# Mutating an antibody Fv against a Chryseobacterium transposase

The target was a transposase from Chryseobacterium: MNIKNIHIGNMIRCKVEEHQISIERISRFLNRTDDEIEMMYQAKSIDTDVLLKWCKLLKFDFFRFYTGHLILYAPQARIDNTTGKNGNTMVFRKSIYTQEVKDFILEKIERGTMTASEVVDRYKIPKTTLYKWLKKI

The starting Fv, numbered sequentially along each chain, was: VH: QVQLQESGPGLVKPSQTLSLTCSFSGFSEPLSKIKLGWIRQPSGKGLEWLAYIYLDGEKFYNPSLKSRLTISKDTSKNQVSLKITSVTAADTAVYFCARVRYMGLPYWGQGTLVTVSS VL: DIQMTQSTSSLSASVGDRVTITCRASQRVGLEVAWYQQKPGKAVKLLIYYNELLYSGVPSRFSGSGSGTDYTLTISSLQQEDFATYFCQQHTFRRTTFGQGTKLEIK

Predicted complex (target, then binder):
């Protein structure tokens, strides 16, 4: 994986420049001063509620920069019938696997450094999904 | 279409070295991703894995035979070779070359019979 | 090493029969179990891989099942061309072992 050090402020700044959104619109939408916005561009981290507002403003999913690594480190558990203690269920749509993650996993299986069973158990990839990938190579 | 052709001496005397060659063709993948292997079958008996080789150089041997086996490649000639030293009658078998993949052995050669006899 | 044992060396059956061939591993094997068909004068053919997946071009009357240490190959309606020797294989841990084979003969 080649995304190890994310500078979220730089990425936001790049998207602002692409969309050419005025500082006035950004300031009103975020309820922040121009100086506070400039400080966000310099920051390597940002509160998730603020990042969500940036995603809405720019119609771009900045959380994908972080989730690209999660399959390898914290695979999603299967969510079949579990509700939260407050009765709310946070059901994530099954993430679309990146080609880099798929290629990494398929290489492990082909070289024999992991078995298919180990891949299913460790990365929580459904067996049927893994078989679909393997049949294509 | 993948093709694997074994060739060998037919007859070898005890204590000599058995040399086998597998000629391969028809792979669509880069050769560095190809793994080939040798399997043998004594008459009326089951199959025994001998060795695997990746054409990028990594090798794996059956531990029970490792001291007697040498697998090698010559990718310029599209060949993989196996040598078995100090042969006895127990080495009489049909020897197969096969493509090795994650699913097992999807392509096999026809095999070549080697008899070890005085 | 993991041993694969096919306790039946020979099995007689008629065309149309449902046939099962068994294979037992000396310890648990995950998904990496394969089945092969061998006929005299012909190249060995892969039939089933990952215990239950049908290899390309293999008739659907062949199926595999099992878990842990016990594995089976089933032919749902035996055809004339199915008389052959069948081998199971495990290929875990960058090593492989085969069963001794089961010869399926005409009754």
């Amino acid at each position: 994986m080649n995304i190890k050090n994310i500078h979220i402020g730089n990425m936001i700044r790049c998207k602002v420049e692409e969309h050419q959104i005025s500082i006035e619109r950004i300031s009103r939408f975020l309820n922040r001063t121009d100086d506070e916005i400039e400080m966000m561009y310099q920051a390597k981290s940002i509160d998730t509620d603020v990042l969500l507002k940036w995603c809405k403003l720019l119609k771009f999913d900045f959380f994908r920069f972080y989730t690209g690594h999660l399959i390898l480190y914290a695979p999603q558990a299967r969510i079949d019938n579990t509700t939260g203690k407050n009765g709310n269920t946070m059901v994530f749509r099954k993430s679309i696997y990146t080609q880099e993650v798929k290629d990494f996993i398929l290489e492990k299986i082909e070289r024999g450094t992991m078995t298919a069973s180990e891949v299913v158990d460790r990365y929580k990839i459904p067996k049927t999904t893994l078989y679909k990938w393997l049949k294509k190579i | 279409q993948v093709q694997l052709q074994e060739s060998g001496p037919g007859l070898v005397k005890p204590s000599q070295t058995l040399s086998l060659t597998c000629s391969f063709s028809g792979f669509s993948e880069p050769l560095s991703k190809i793994k080939l292997g040798w399997i043998r079958q004594p008459s009326g008996k089951g199959l025994e894995w001998l060795a695997y080789i990746y054409l990028d150089g990594e090798k794996f041997y059956n531990p029970s035979l490792k001291s007697r086996l040498t697998i090698s490649k010559d990718t310029s000639k599209n060949q993989v070779s196996l040598k078995i030293t100090s042969v006895t009658a127990a080495d009489t078998a049909v020897y197969f070359c096969a493509r090795v993949r994650y699913m097992g052995l999807p392509y096999w050669g026809q095999g070549t019979l080697v008899t070890v006899s005085s | 090493d993991i041993q694969m044992t096919q306790s039946t060396s020979s099995l007689s059956a008629s065309v149309g029969d449902r046939v099962t061939i068994t294979c037992r591993a000396s310890q648990r094997v995950g998904l990496e179990v394969a089945w092969y068909q061998q006929k005299p004068g012909k190249a060995v053919k892969l039939l089933i891989y990952y215990n239950e997946l049908l290899y390309s071009g293999v008739p659907s009357r062949f199926s595999g099942s099992g878990s842990g240490t016990d594995y089976t190959l089933t032919i749902s309606s035996l055809q004339q061309e199915d008389f052959a020797t069948y081998f199971c294989q495990q290929h875990t841990f960058r090593r492989t072992t085969f069963g001794q084979g089961t010869k399926l003969e005409i009754k």

All structures and changes in binding were predicted computationally, and none was confirmed by measurement.

## Round 1: heavy-chain S32Y and light-chain L31H

Set against the starting design, heavy-chain S32Y with light-chain L31H was predicted to underperform. Heavy-chain S32 had only grazed target R111, while light-chain L31 had rested against target A116, S117, K127 and Y131. The variant could not be placed reliably, so its contacts were unknown. A polar histidine may have suited the leucine's site poorly, or the bulky tyrosine may have caused crowding. Neither was kept.

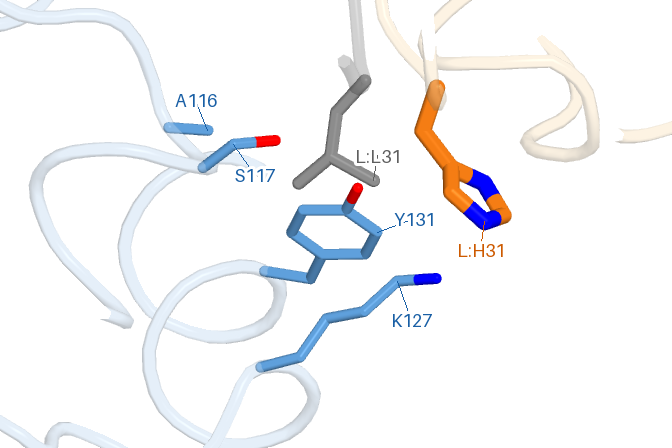
Light-chain L31H, with the old side chain in gray, the new one in orange, and target A116, S117, K127 and Y131 in blue. Each close-up shows one of several predicted models, with close polar atoms joined by dashes; the discussion ignores those that don't recur across predictions.

## Round 2: light-chain Y50K

Light-chain Y50K gave what was predicted to be a far worse binder, and it was discarded. The CDR-L2 tyrosine had lain against target A116, Y131 and L134. No trustworthy pose emerged for the variant, but a flexible, charged lysine was plausibly a poor substitute for a ring on this largely nonpolar patch.

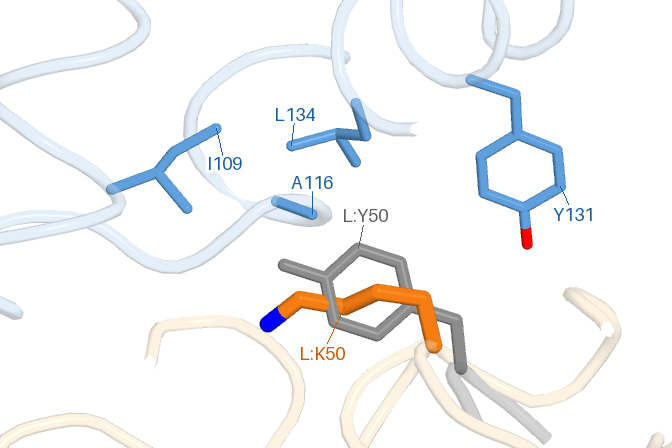
Light-chain Y50K beside target I109, A116, Y131 and L134.

## Round 3: heavy-chain S32F and light-chain E32R

On combining heavy-chain S32F with light-chain E32R, predicted affinity fell steeply. Light-chain E32 had touched target T115 and hydrogen-bonded to the backbone of A116. Arginine, longer and oppositely charged, may have disrupted that arrangement. However, the new pose was uncertain, and a ring at heavy-chain position 32 could also have been responsible. The starting design remained the current lead.

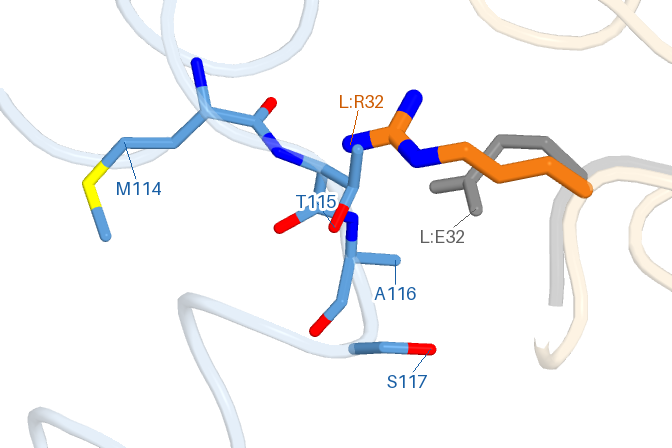
Light-chain E32R, overlaid on the earlier design's pose, near target M114, T115, A116 and S117.

## Round 4: light-chain F93Y and R94N

With light-chain F93Y and R94N in place, the binder was predicted to outperform the current lead by a wide margin. In CDR-L3, F93 had made no lasting contact, and R94 had merely brushed target R111, G112 and T113. The new Y93 settled against target T113, T115 and E118 and hydrogen-bonded to E118, while N94 bonded to the backbone of target R111. Light-chain Y50 also gained a backbone hydrogen bond to target Y131.

The added hydroxyl may have anchored the ring, and asparagine may have eased charge repulsion near R111. Their contributions could not be separated, and both were carried forward.

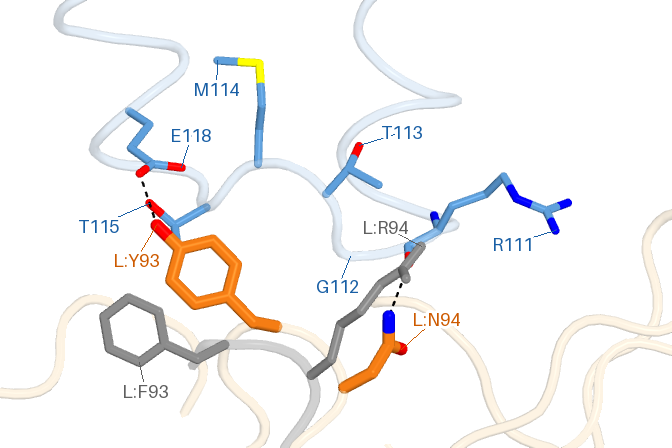
Light-chain F93Y and R94N along target R111 through T115 and E118.

## Round 5: heavy-chain Y102L and light-chain L31Y

The variant with heavy-chain Y102L and light-chain L31Y was expected to bind about as tightly as the current lead. In CDR-H3, leucine preserved the backbone hydrogen bond to target E110 and the packing against E110, L134 and I137, but lost the I109 contact and the bond to the L134 backbone. Light-chain Y31 kept target A116 and K127 and traded Y131 for S117. Gains elsewhere, including heavy-chain R101 meeting target I137, may have offset the losses. The pair was not adopted.

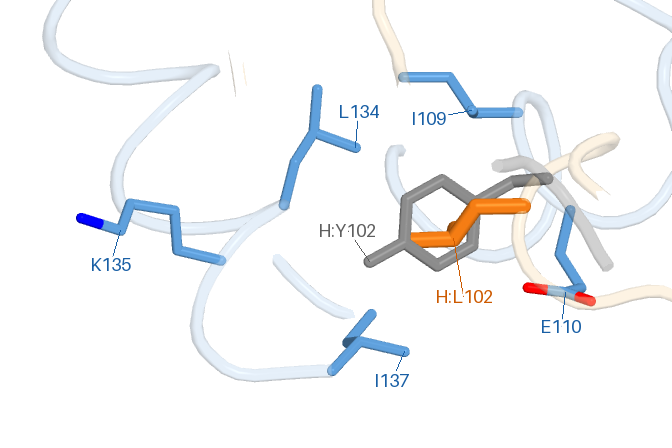
Heavy-chain Y102L among target I109, E110, L134, K135 and I137.

## Round 6: heavy-chain Y54N and light-chain Y50F

Compared with the current lead, heavy-chain Y54N plus light-chain Y50F came out level in the predictions. In CDR-H2, N54 still leaned on target R111, and its hydrogen bond moved from the backbone of E110 to that of R111. Light-chain F50 lost the bond to target Y131 but still covered A116, Y131 and L134. Together with the lysine result, this suggested that the ring mattered more than its hydroxyl. The lead was unchanged.

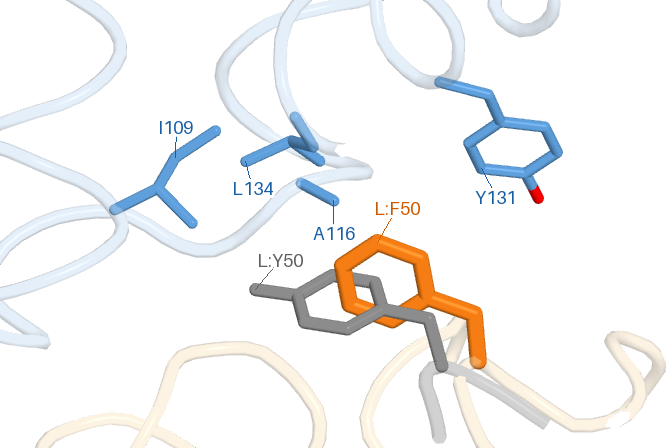
Light-chain Y50F beside target I109, A116, Y131 and L134.

## Round 7: heavy-chain Y54F and V100I

Heavy-chain Y54F with V100I was modelled as a roughly neutral change. F54 gave up the hydrogen bond to the target E110 backbone but lay against E110 and R111. I100, like the valine, hardly reached E110. Heavy-chain Y102 gained contact with target L106 and lost its bond to the L134 backbone. Both mutations were set aside.

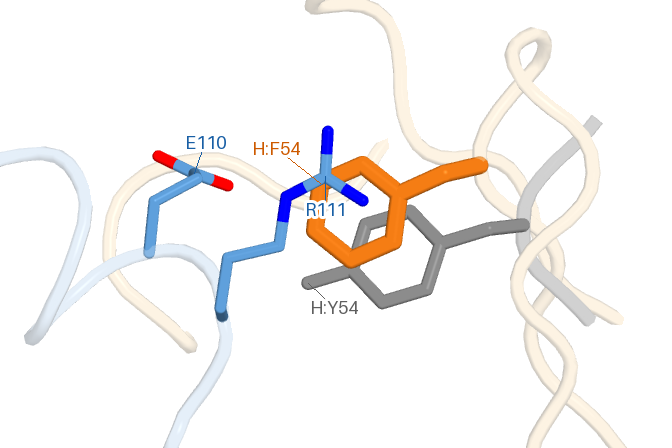
Heavy-chain Y54F next to target E110 and R111.

## Round 8: heavy-chain M103G

With the mutation M103G in the heavy chain, computed affinity increased. Neither residue made steady contact with the target, so direct contacts did not explain the gain. Glycine may have let CDR-H3 settle differently: heavy-chain K35 and Y54 gained hydrogen bonds to the backbones of target E110 and R111, respectively, although heavy-chain Y102 lost its bond to L134. This variant became the current lead.

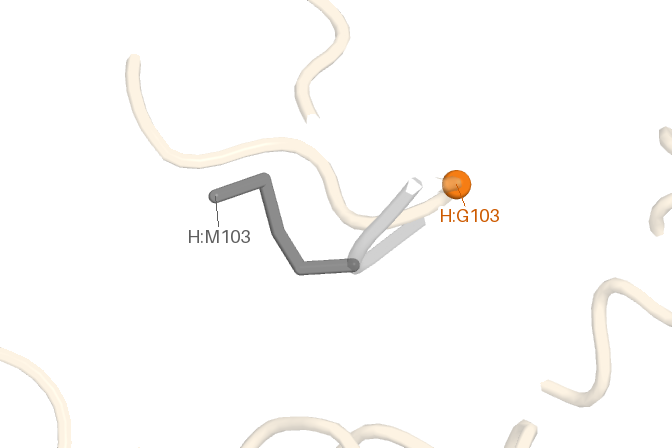
Heavy-chain M103G, with no target residue close enough to be drawn.

## Round 9: heavy-chain Y54F and G104V

Carrying heavy-chain Y54F and G104V, the binder was predicted to outperform the current lead. F54 stayed against target E110 and R111 without the tyrosine's bonds to their backbones. V104 lightly touched target I137, where glycine had made no steady contact, and light-chain N94 gained a bond to the target E110 backbone. Since Y54F had been part of a neutral pair earlier, valine may have helped by stiffening CDR-H3, but no variant isolated it. Both were kept.

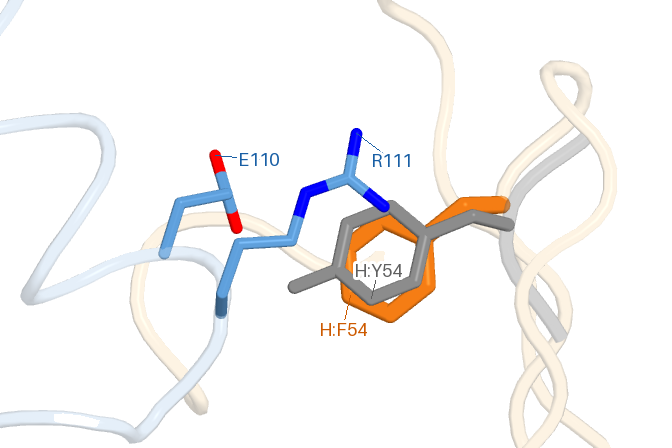
Heavy-chain Y54F with target E110 and R111.

## Round 10: heavy-chain Y102V and light-chain Y93T

The variant with heavy-chain Y102V and light-chain Y93T was predicted to bind less tightly than the current lead, and it was dropped. V102 retained the tyrosine's contacts except for target L106. T93, however, lost the packing on target T113, M114, T115 and E118, along with the E118 hydrogen bond. The short threonine seemed the likelier cause, though the mutations were not tried separately.

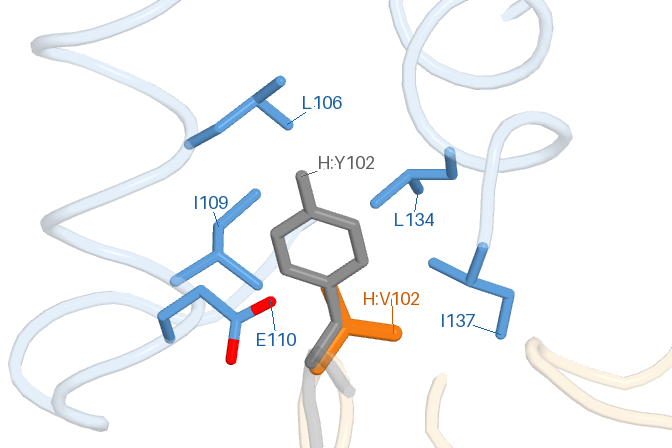
Heavy-chain Y102V among target L106, I109, E110, L134 and I137.

## Round 11: heavy-chain F54Y and light-chain L53A

Against the current lead, heavy-chain F54Y with light-chain L53A was computed to underperform. Y54 touched target E110 and R111 as phenylalanine had, without regaining its hydrogen bonds. In CDR-L2, A53 kept target Y131 but no longer reached K135. Either reduced packing or a hydroxyl without a target partner could have been costly, and neither mutation was retained.

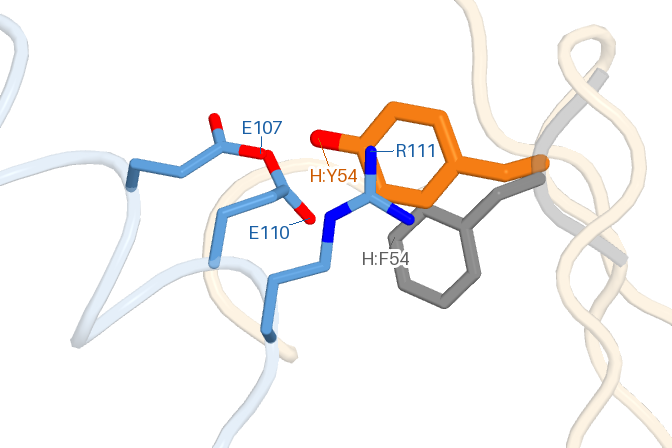
Heavy-chain F54Y near target E107, E110 and R111.

## Round 12: heavy-chain R101I

Heavy-chain R101I was, by prediction, about neutral. Isoleucine maintained this CDR-H3 position's contact with target I137 but could not form the arginine's salt bridge to E110. Heavy-chain K35 paired with E110 instead, which may have compensated. The lead kept R101.

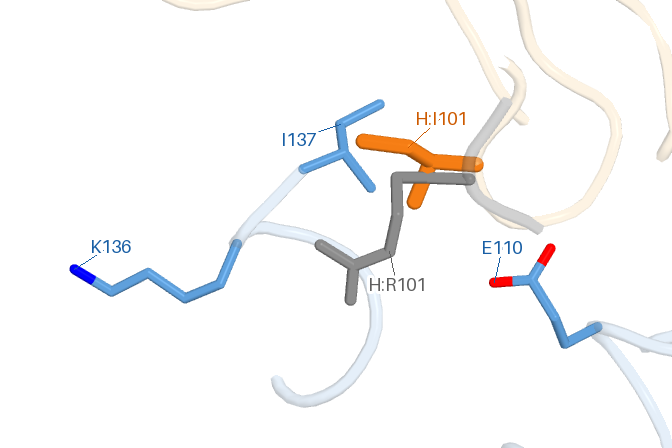
Heavy-chain R101I beside target E110, K136 and I137.

## Round 13: light-chain N94Q

After light-chain N94Q, expected affinity stayed about the same. Asparagine had hydrogen-bonded to the backbones of target E110 and R111, whereas the longer glutamine bonded to those of I109 and E110 and rested on G112. This stretch of backbone apparently accepted either amide. N94 was retained.

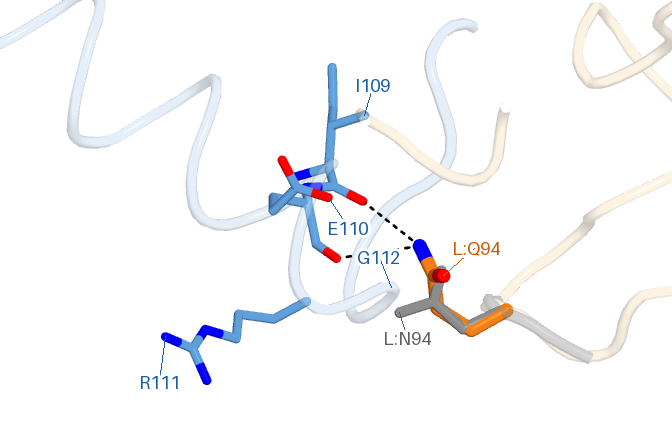
Light-chain N94Q along target I109, E110, R111 and G112.

## Round 14: heavy-chain D56Q

The heavy-chain D56Q variant was predicted to bind about as tightly as the current lead. The CDR-H2 aspartate's salt bridge to target R111 gave way to a glancing contact. Nearby heavy-chain E58, which also paired with R111, and a new bridge from heavy-chain K35 to target E110 may have cushioned the loss. D56 stayed.

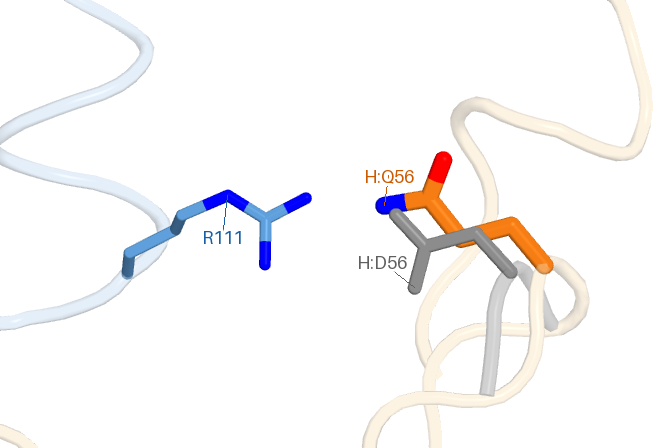
Heavy-chain D56Q next to target R111.

## The final design and what the target favored

The best design was the lead from round 9, predicted to bind far better than the start. It carried light-chain F93Y and R94N and heavy-chain Y54F, M103G and G104V: VH: QVQLQESGPGLVKPSQTLSLTCSFSGFSEPLSKIKLGWIRQPSGKGLEWLAYIFLDGEKFYNPSLKSRLTISKDTSKNQVSLKITSVTAADTAVYFCARVRYGVLPYWGQGTLVTVSS VL: DIQMTQSTSSLSASVGDRVTITCRASQRVGLEVAWYQQKPGKAVKLLIYYNELLYSGVPSRFSGSGSGTDYTLTISSLQQEDFATYFCQQHTYNRTTFGQGTKLEIK

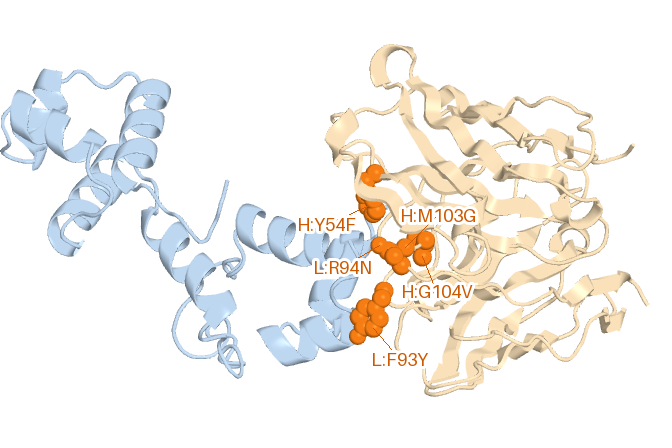
The final complex, with the target in pale blue, the binder in pale orange, and side chains that differ from the start as orange spheres.

On the light chain, the predictions favored an aromatic ring at position 50 over target A116, Y131 and L134, a tyrosine at 93 reaching target T113 through T115 and E118, and an amide at 94 facing the backbone around target E110. Light-chain L31 and L53 added packing, while E32 and E52 engaged the target's A116 backbone and K127.

On the heavy chain, they favored phenylalanine at 54 against target E110 and R111, and a hydrophobic side chain at 102 against target L134 and I137, followed by G103 and V104. The salt bridges from heavy-chain D56 and R101 each appeared dispensable.

The clearest thing to avoid was lysine at light-chain 50. With less certainty, because they came in pairs, the predictions also disfavored histidine at light-chain 31, arginine at light-chain 32, small residues at light-chain 53 and 93, and aromatic rings at heavy-chain 32.